Researcher: The target is a Cyanovirin-N domain-containing protein from Vitrella brassicaformis: MKTLALLALVFVGVPLSAKAQCRFSSAARTEFTSCPLDTSYIAFDGQRYRALVTLNTCCGNGQYKTRSFTGGFSDVTYCAGPIGSGEYIMTGRWSALGQGGRVEFALRGNEMRGHWWDSSGVQRDWSGTQCCSC

The starting design is a 90-residue minibinder: SDEDELNASVAELERKVRRLLARIRRRLRKAKDDDDDDDDEIDDLEENYSRAQKLLKKVREIKGSDNYEKKADDLSDAKELFDYLNHQMQ

In silico complex, binder last:
């Protein structure tokens, strides 16, 4: 009774923060940085625009280049994905034109699925594929 | 026609950029008139005003183009930049 409630509180009271549970993965870093990512993202207006993503092997940074402007990535971390998923994870922050927020990419094979967040925490799609001939 | 629709879309973006410039100018005047001035806010507003001015110049160049395939692409690019600037001013 009290033991079951204590286990429930421990189970509920342990925050399941994906950020805090990132296990650094050199394999993830290798895969994310081996080629540019030919991507597209949903912008604030709900329309989709292309961006070429280039992530650096050192220093936790990178850039994305649209036809209109260049943005940056900072605080980039490369993580192992969930066991058995075949995914590699990149987390970080984006910045452009005086704005910024969170970004998370998942890479499986050559396919990238991801999201970005604005300063208000609104989540939007960012997806693509690896393009070694870019 | 498709060309008429494209030209109308460029004209609409030009109007939107002019309204954005007017909004930034009003906020600059208010920020400079308050005793409670934030120098970082004024600097950000002036930078965004300059970006919006450059965007207006670009939209006017698009408006004058006879290459309709390029005009459509350039309009999409200008909309992307407008979206970022407009969102920041909301």
């Amino acid at each position: 009774m009290k033991t079951l409630a204590l286990l429930a509180l421990v189970f509920v009271g342990v925050p399941l923060s994906a950020k805090a549970q990132c296990r650094f993965s050199s394999a993830a870093r290798t895969e994310f940085t081996s080629c540019p990512l030919d991507t597209s993202y949903i912008a604030f207006d709900g329309q989709r625009y292309r961006a070429l993503v280039t992530l650096n092997t050192c220093c936790g940074n990178g850039q994305y280049k649209t036809r209109s402007f260049t943005g940056g990535f900072s605080d980039v971390t490369y993580c192992a994905g969930p066991i058995g998923s075949g995914e590699y994870i990149m987390t970080g922050r984006w910045s452009a034109l005086g704005q910024g927020g969170r970004v998370e990419f998942a890479l499986r094979g050559n396919e990238m699925r991801g999201h970005w967040w604005d300063s208000s925490g609104v989540q939007r799609d960012w997806s693509g594929t690896q393009c070694c001939s870019c | 026609s498709d060309e008429d629709e494209l030209n109308a879309s460029v004209a609409e973006l030009e109007r939107k950029v002019r309204r954005l410039l007017a909004r930034i100018r009003r906020r600059l005047r208010k920020a400079k008139d308050d005793d409670d001035d934030d120098d970082d806010e004024i600097d950000d507003l002036e930078e965004n005003y300059s970006r919006a001015q450059k965007l207006l110049k670009k939209v006017r160049e698009i408006k004058g183009s006879d290459n309709y395939e390029k005009k459509a692409d350039d309009l999409s690019d200008a909309k992307e930049l407008f979206d970022y600037l407009n969102h920041q001013m909301q």

Where do they meet?

Modeller: The binder's third helix lies across target strands and loops, where Y41, F44, Y49, F69, W94 and L97 offer aromatic and hydrophobic surface beside polar D45, T66, R67 and S68. All structures and outcomes here are computed, and only experiments could confirm them. Each trial is compared with the reference, the best design so far.

Researcher: What do R51L, D74G and S76E do? R51 rests on target L97, while D74 and S76 graze target R67 and Y49, respectively.

Modeller: They are predicted to weaken binding. L51 only brushes target L97, G74 loses contact and E76 gains nothing. Reduced packing or a helix-loosening glycine could be responsible.

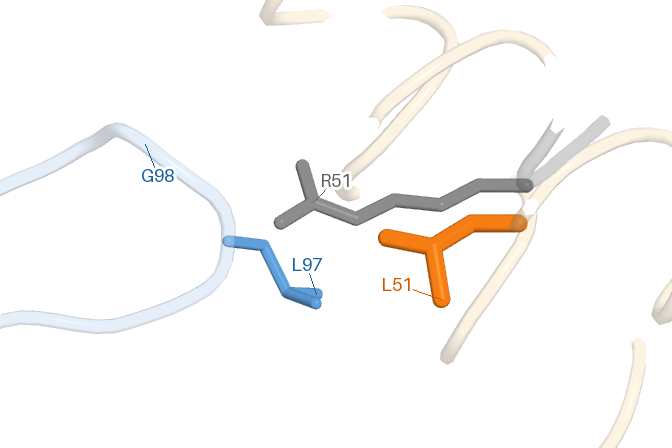
R51L near target L97 and G98, with the old side chain gray, the new one orange and target residues blue. In every panel, a dashed line is a polar contact in that particular model; some don't hold up in repeat predictions, and the text doesn't count them.

Researcher: And D73Y, E80Q and Q88M? D73 grazes target R67, E80 hydrogen-bonds to target Y41, T66 and S68, and Q88 lies against target Q99.

Modeller: This variant is far inferior by the score. It cannot be placed reliably, so contacts offer no explanation.

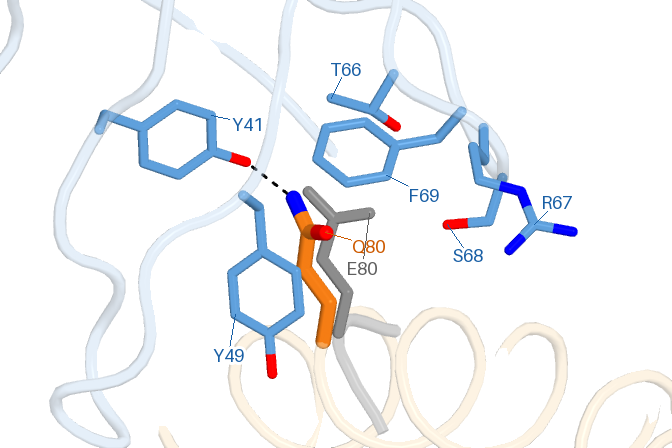
E80Q among target Y41, T66 and S68.

Researcher: Binder L81, in the third helix, lightly touches target S68 and L97. What about L81Y?

Modeller: It is predicted to destabilize the complex. The tyrosine packs against target F69 and L97, a gain that leaves the result unexplained.

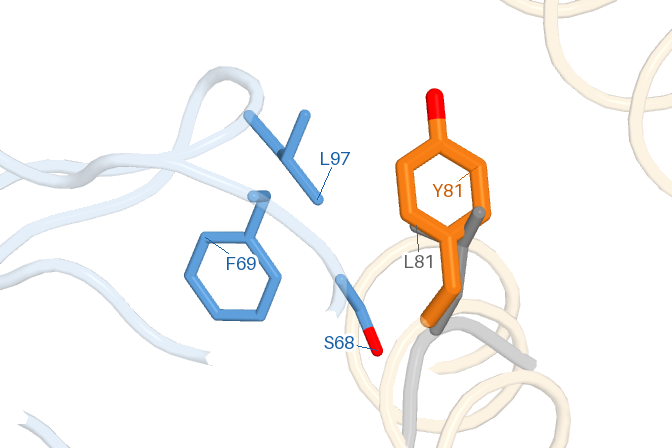
L81Y beside target S68, F69 and L97.

Researcher: And L81W, replacing that same leucine?

Modeller: Binding is predicted to weaken greatly, with no dependable placement. Tryptophan may be too bulky here.

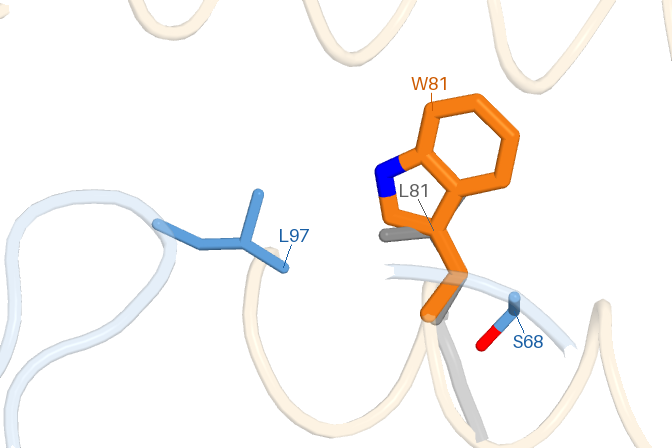
L81W beside target S68 and L97.

Researcher: What of K79Q with D83F? K79 skims target D45 and Y49, and D83 hydrogen-bonds to the backbone of target F44 and D45.

Modeller: The pair is predicted to destabilize the complex severely, leaving its geometry uncertain. Phenylalanine's side chain cannot make those bonds, which may contribute.

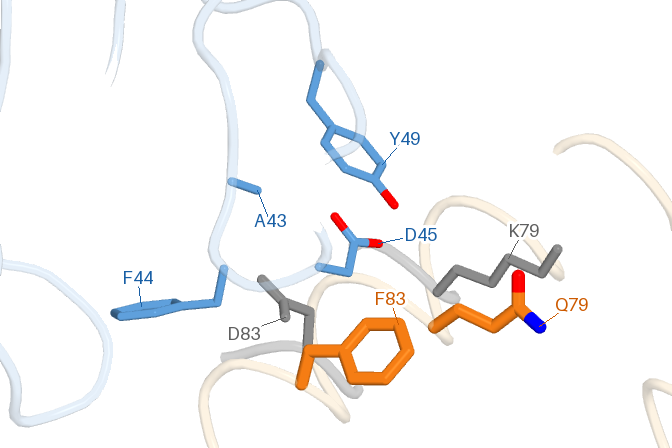
D83F and K79Q near target F44, D45 and Y49.

Researcher: How about D73E, E80R and D83E, whose original residues meet target R67, Y41 and F44, respectively?

Modeller: By the score, that is far inferior, and no trustworthy arrangement emerges. Reversing the charge at binder position 80 is a plausible cause, though it is not isolated.

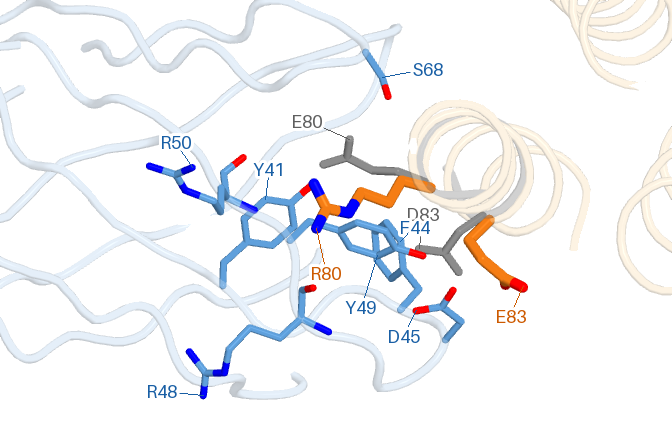
E80R and D83E, overlaid on the reference pose, near target Y41, F44, D45 and Y49.

Researcher: What if L81A shortens the leucine bordering target S68 and L97?

Modeller: It is predicted to weaken binding sharply, with no reliable pose. Despite its light contacts, leucine may supply bulk that helps seat the helix.

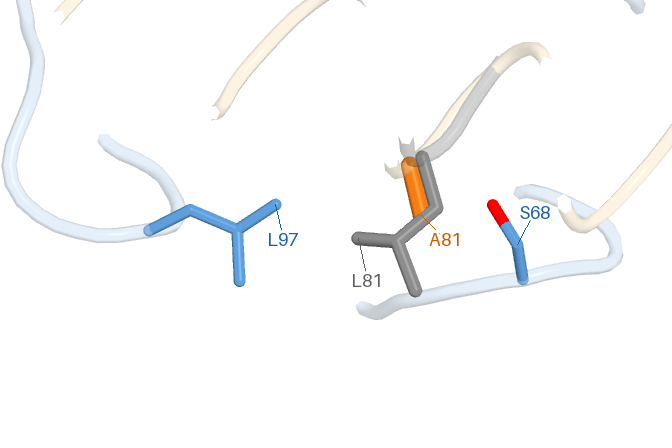
L81A beside target S68 and L97.

Researcher: And D83Q? The aspartate bonds to the target backbone close to the acidic side chain of target D45.

Modeller: This is predicted to strengthen binding and becomes the reference. Q83 keeps the backbone bonds, probably while relieving repulsion between like charges. Binder Y84 gains a bond to target A96's backbone and trades packing on target Y41 for A96 and Q99.

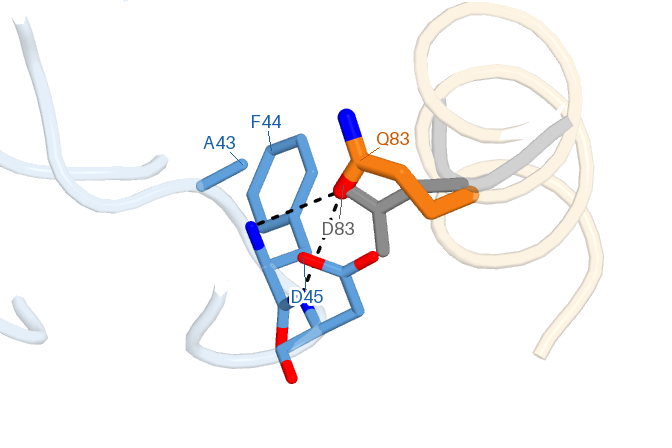
D83Q beside target A43, F44 and D45.

Researcher: What about L28I with L81Y? L28, in the first helix, has no lasting target contact, and L81 brushes target S68, F69 and L97.

Modeller: The result is far inferior by the score. I28 stays off the interface and Y81 packs against all three residues. However, binder D77 and Y84 lose hydrogen bonds to target S68 and A96, suggesting that the ring shifts the helix.

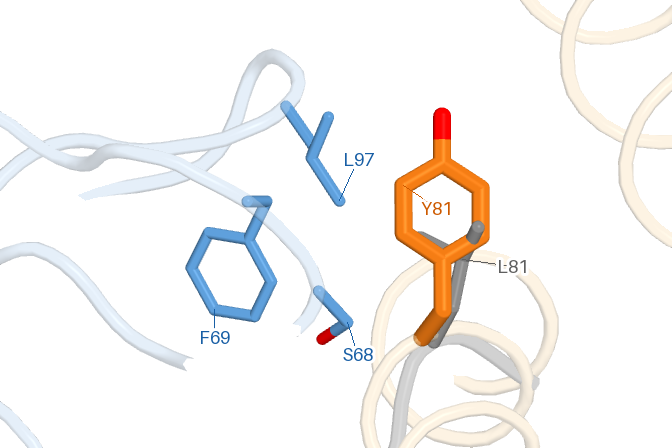
L81Y with target S68, F69 and L97.

Researcher: And D73I with E80Q? D73 still grazes target R67, and E80 bonds to target Y41, T66 and S68.

Modeller: They are predicted to destabilize the complex greatly. I73 remains peripheral. Q80 keeps the bond to target Y41 and reaches R50's backbone, but loses the T66 and S68 bonds, while binder Q83 loses its bond to target D45. The clustered hydroxyls probably prefer a carboxylate.

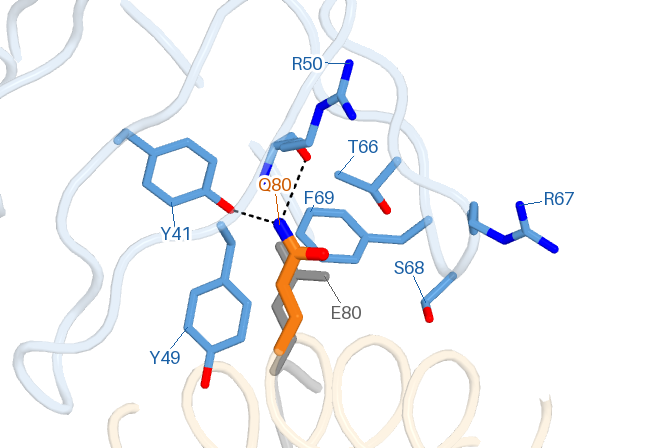
E80Q among target Y41, R50, T66 and S68.

Researcher: What happens with S76H, Y84V and H87F? S76 skims target Y49, Y84 nestles among target F44, F69, W94, A96, L97 and Q99, and loop residue H87 rests on target F44.

Modeller: Binding is predicted to weaken substantially. H76 packs against target Y49 and F87 adds target Q99 and D118, but V84 retains packing only with target F69 and L97. Losing the large ring likely outweighs the gains.

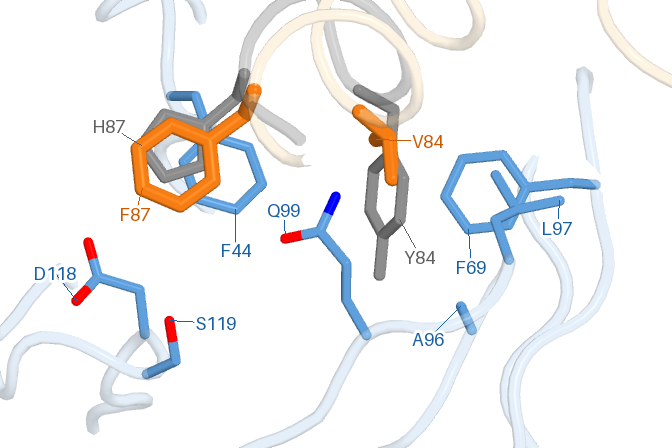
Y84V and H87F near target F44, F69, L97 and D118.

Researcher: And S76H, L81Y and H87F, at positions touching target Y49, L97 and F44?

Modeller: That combination is far inferior by the score. All three rings find packing, but binder D77 and Y84 again lose their bonds to target S68 and A96. Y81 may fit poorly in this background.

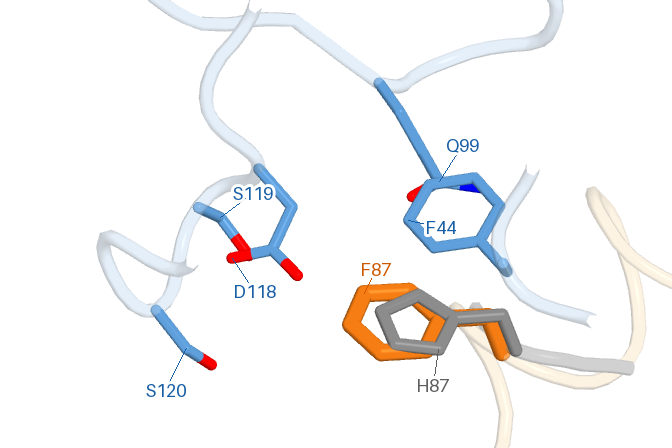
H87F near target F44, Q99 and D118.

Researcher: What about D73E, E80Y and Q83Y? The old residues meet the target's R67, hydroxyl cluster and F44–D45 backbone, respectively.

Modeller: They are predicted to destabilize the complex heavily, and the pose is unresolved. Two bulky rings may crowd these polar sites.

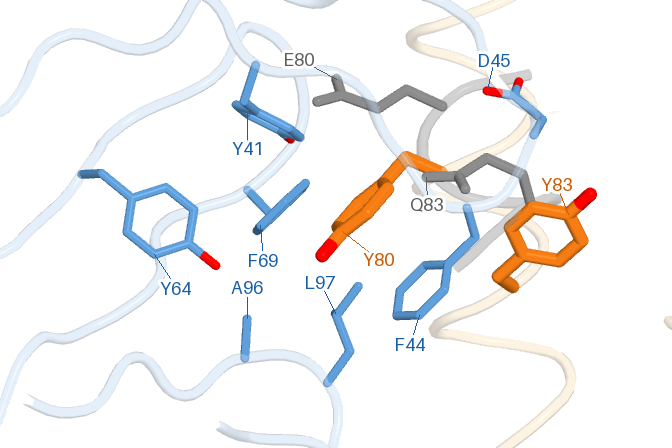
E80Y and Q83Y near target Y41, F44, D45 and F69.

Researcher: And E80K alone, replacing the partner of those target hydroxyls?

Modeller: It is predicted to weaken binding drastically, with no credible placement. Lysine is positive and its side chain cannot accept hydrogen bonds, which supports a preference for an acid here.

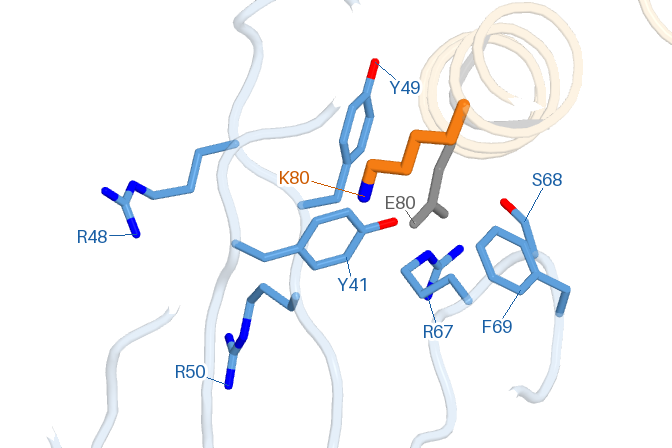
E80K, overlaid on the reference pose, near target Y41, Y49 and S68.

Researcher: How do Q83S and H87F fare? Both old residues lie against target F44, and Q83 bonds to the backbone there and at D45.

Modeller: The pair is superior by the score and becomes the reference. S83 keeps the packing without those bonds, and F87 contacts target F44 and D118. Binder Y84 exchanges its bond to target A96 for one to Y41. A smaller neighbour may let the rings settle, but neither mutation is isolated.

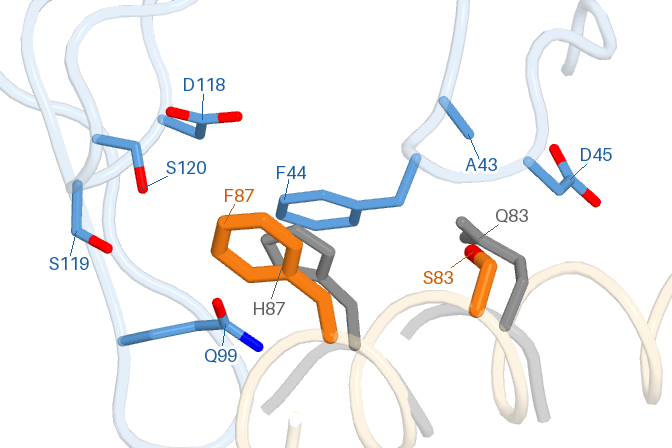
Q83S and H87F near target F44, D45 and D118.

Researcher: And S9A, S76H and Y84V? S9 sits off the interface in the first helix, S76 grazes target Y49, and Y84 now hydrogen-bonds to target Y41 and Y64.

Modeller: They are predicted to weaken binding. A9 makes no steady contact and H76 packs against target Y49. V84 loses both bonds and the packing with target Y41 and W94, which is the likely cost.

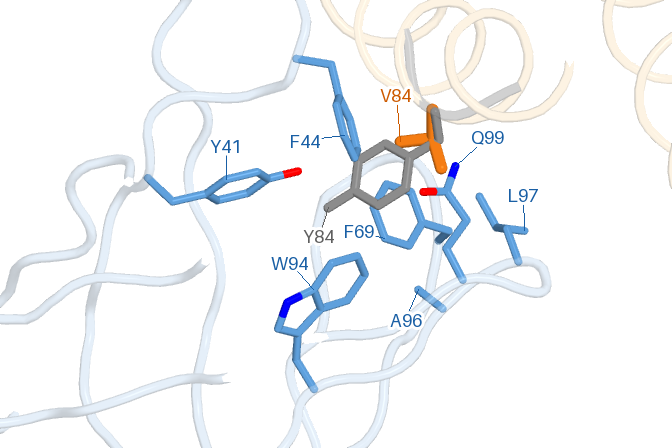
Y84V among target Y41, F44, F69 and W94.

Researcher: What about S76H, L81Y and M89P? S76 skims target Y49, L81 now rests on target L97, and loop residue M89 has no steady partner.

Modeller: These are predicted to stabilize the complex and are carried forward. H76 packs against target Y49, Y81 against target F69 and L97, and P89 brushes target S119 and S120. Binder Q90 gains a backbone bond to target S120, while binder Q88 loses its contacts with target G98 and Q99. Proline may organize the tail, and either it or S83 might explain why Y81 is now accommodated.

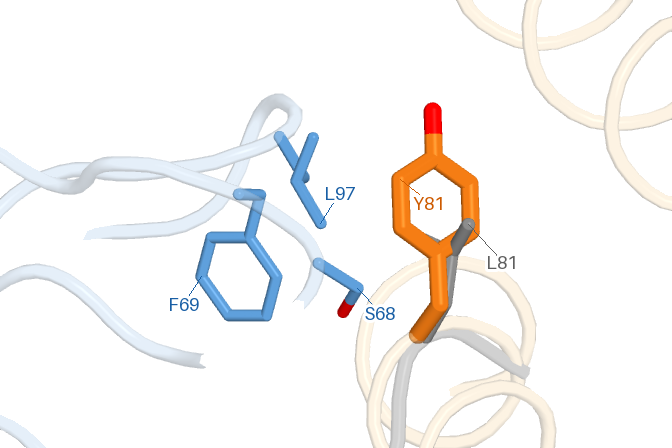
L81Y alongside target S68, F69 and L97.

Researcher: Which design is best overall?

Modeller: The one carrying S76H, L81Y, D83S, H87F and M89P, which is far superior to the start by the score and has a confidently predicted interface: SDEDELNASVAELERKVRRLLARIRRRLRKAKDDDDDDDDEIDDLEENYSRAQKLLKKVREIKGSDNYEKKADDLHDAKEYFSYLNFQPQ

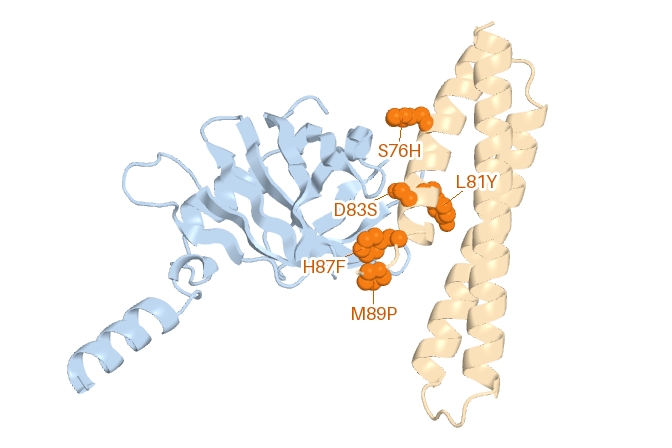
The final complex, with the target pale blue, the binder pale orange and side chains that differ from the start as orange spheres.

Researcher: What does this target want from a binder?

Modeller: The predictions favor a helix anchored by glutamate at 80, bonding to target Y41, and tyrosine at 84, filling the aromatic patch. Binder D77 retains a salt bridge to target R67 and binder R51 packs against target L97, though neither is tested alone. Position 83 seems to suit a neutral polar residue beside target D45.

Binder H76, Y81, F87 and P89 extend the contact surface, but are favored only in combination: the same three rings fare badly alongside Q83 and M89. The predictions argue against alanine or tryptophan at 81 and against replacing E80, particularly with a positive residue. Less certainly, because other mutations accompany them, they also disfavor valine at 84 and aromatics at 83.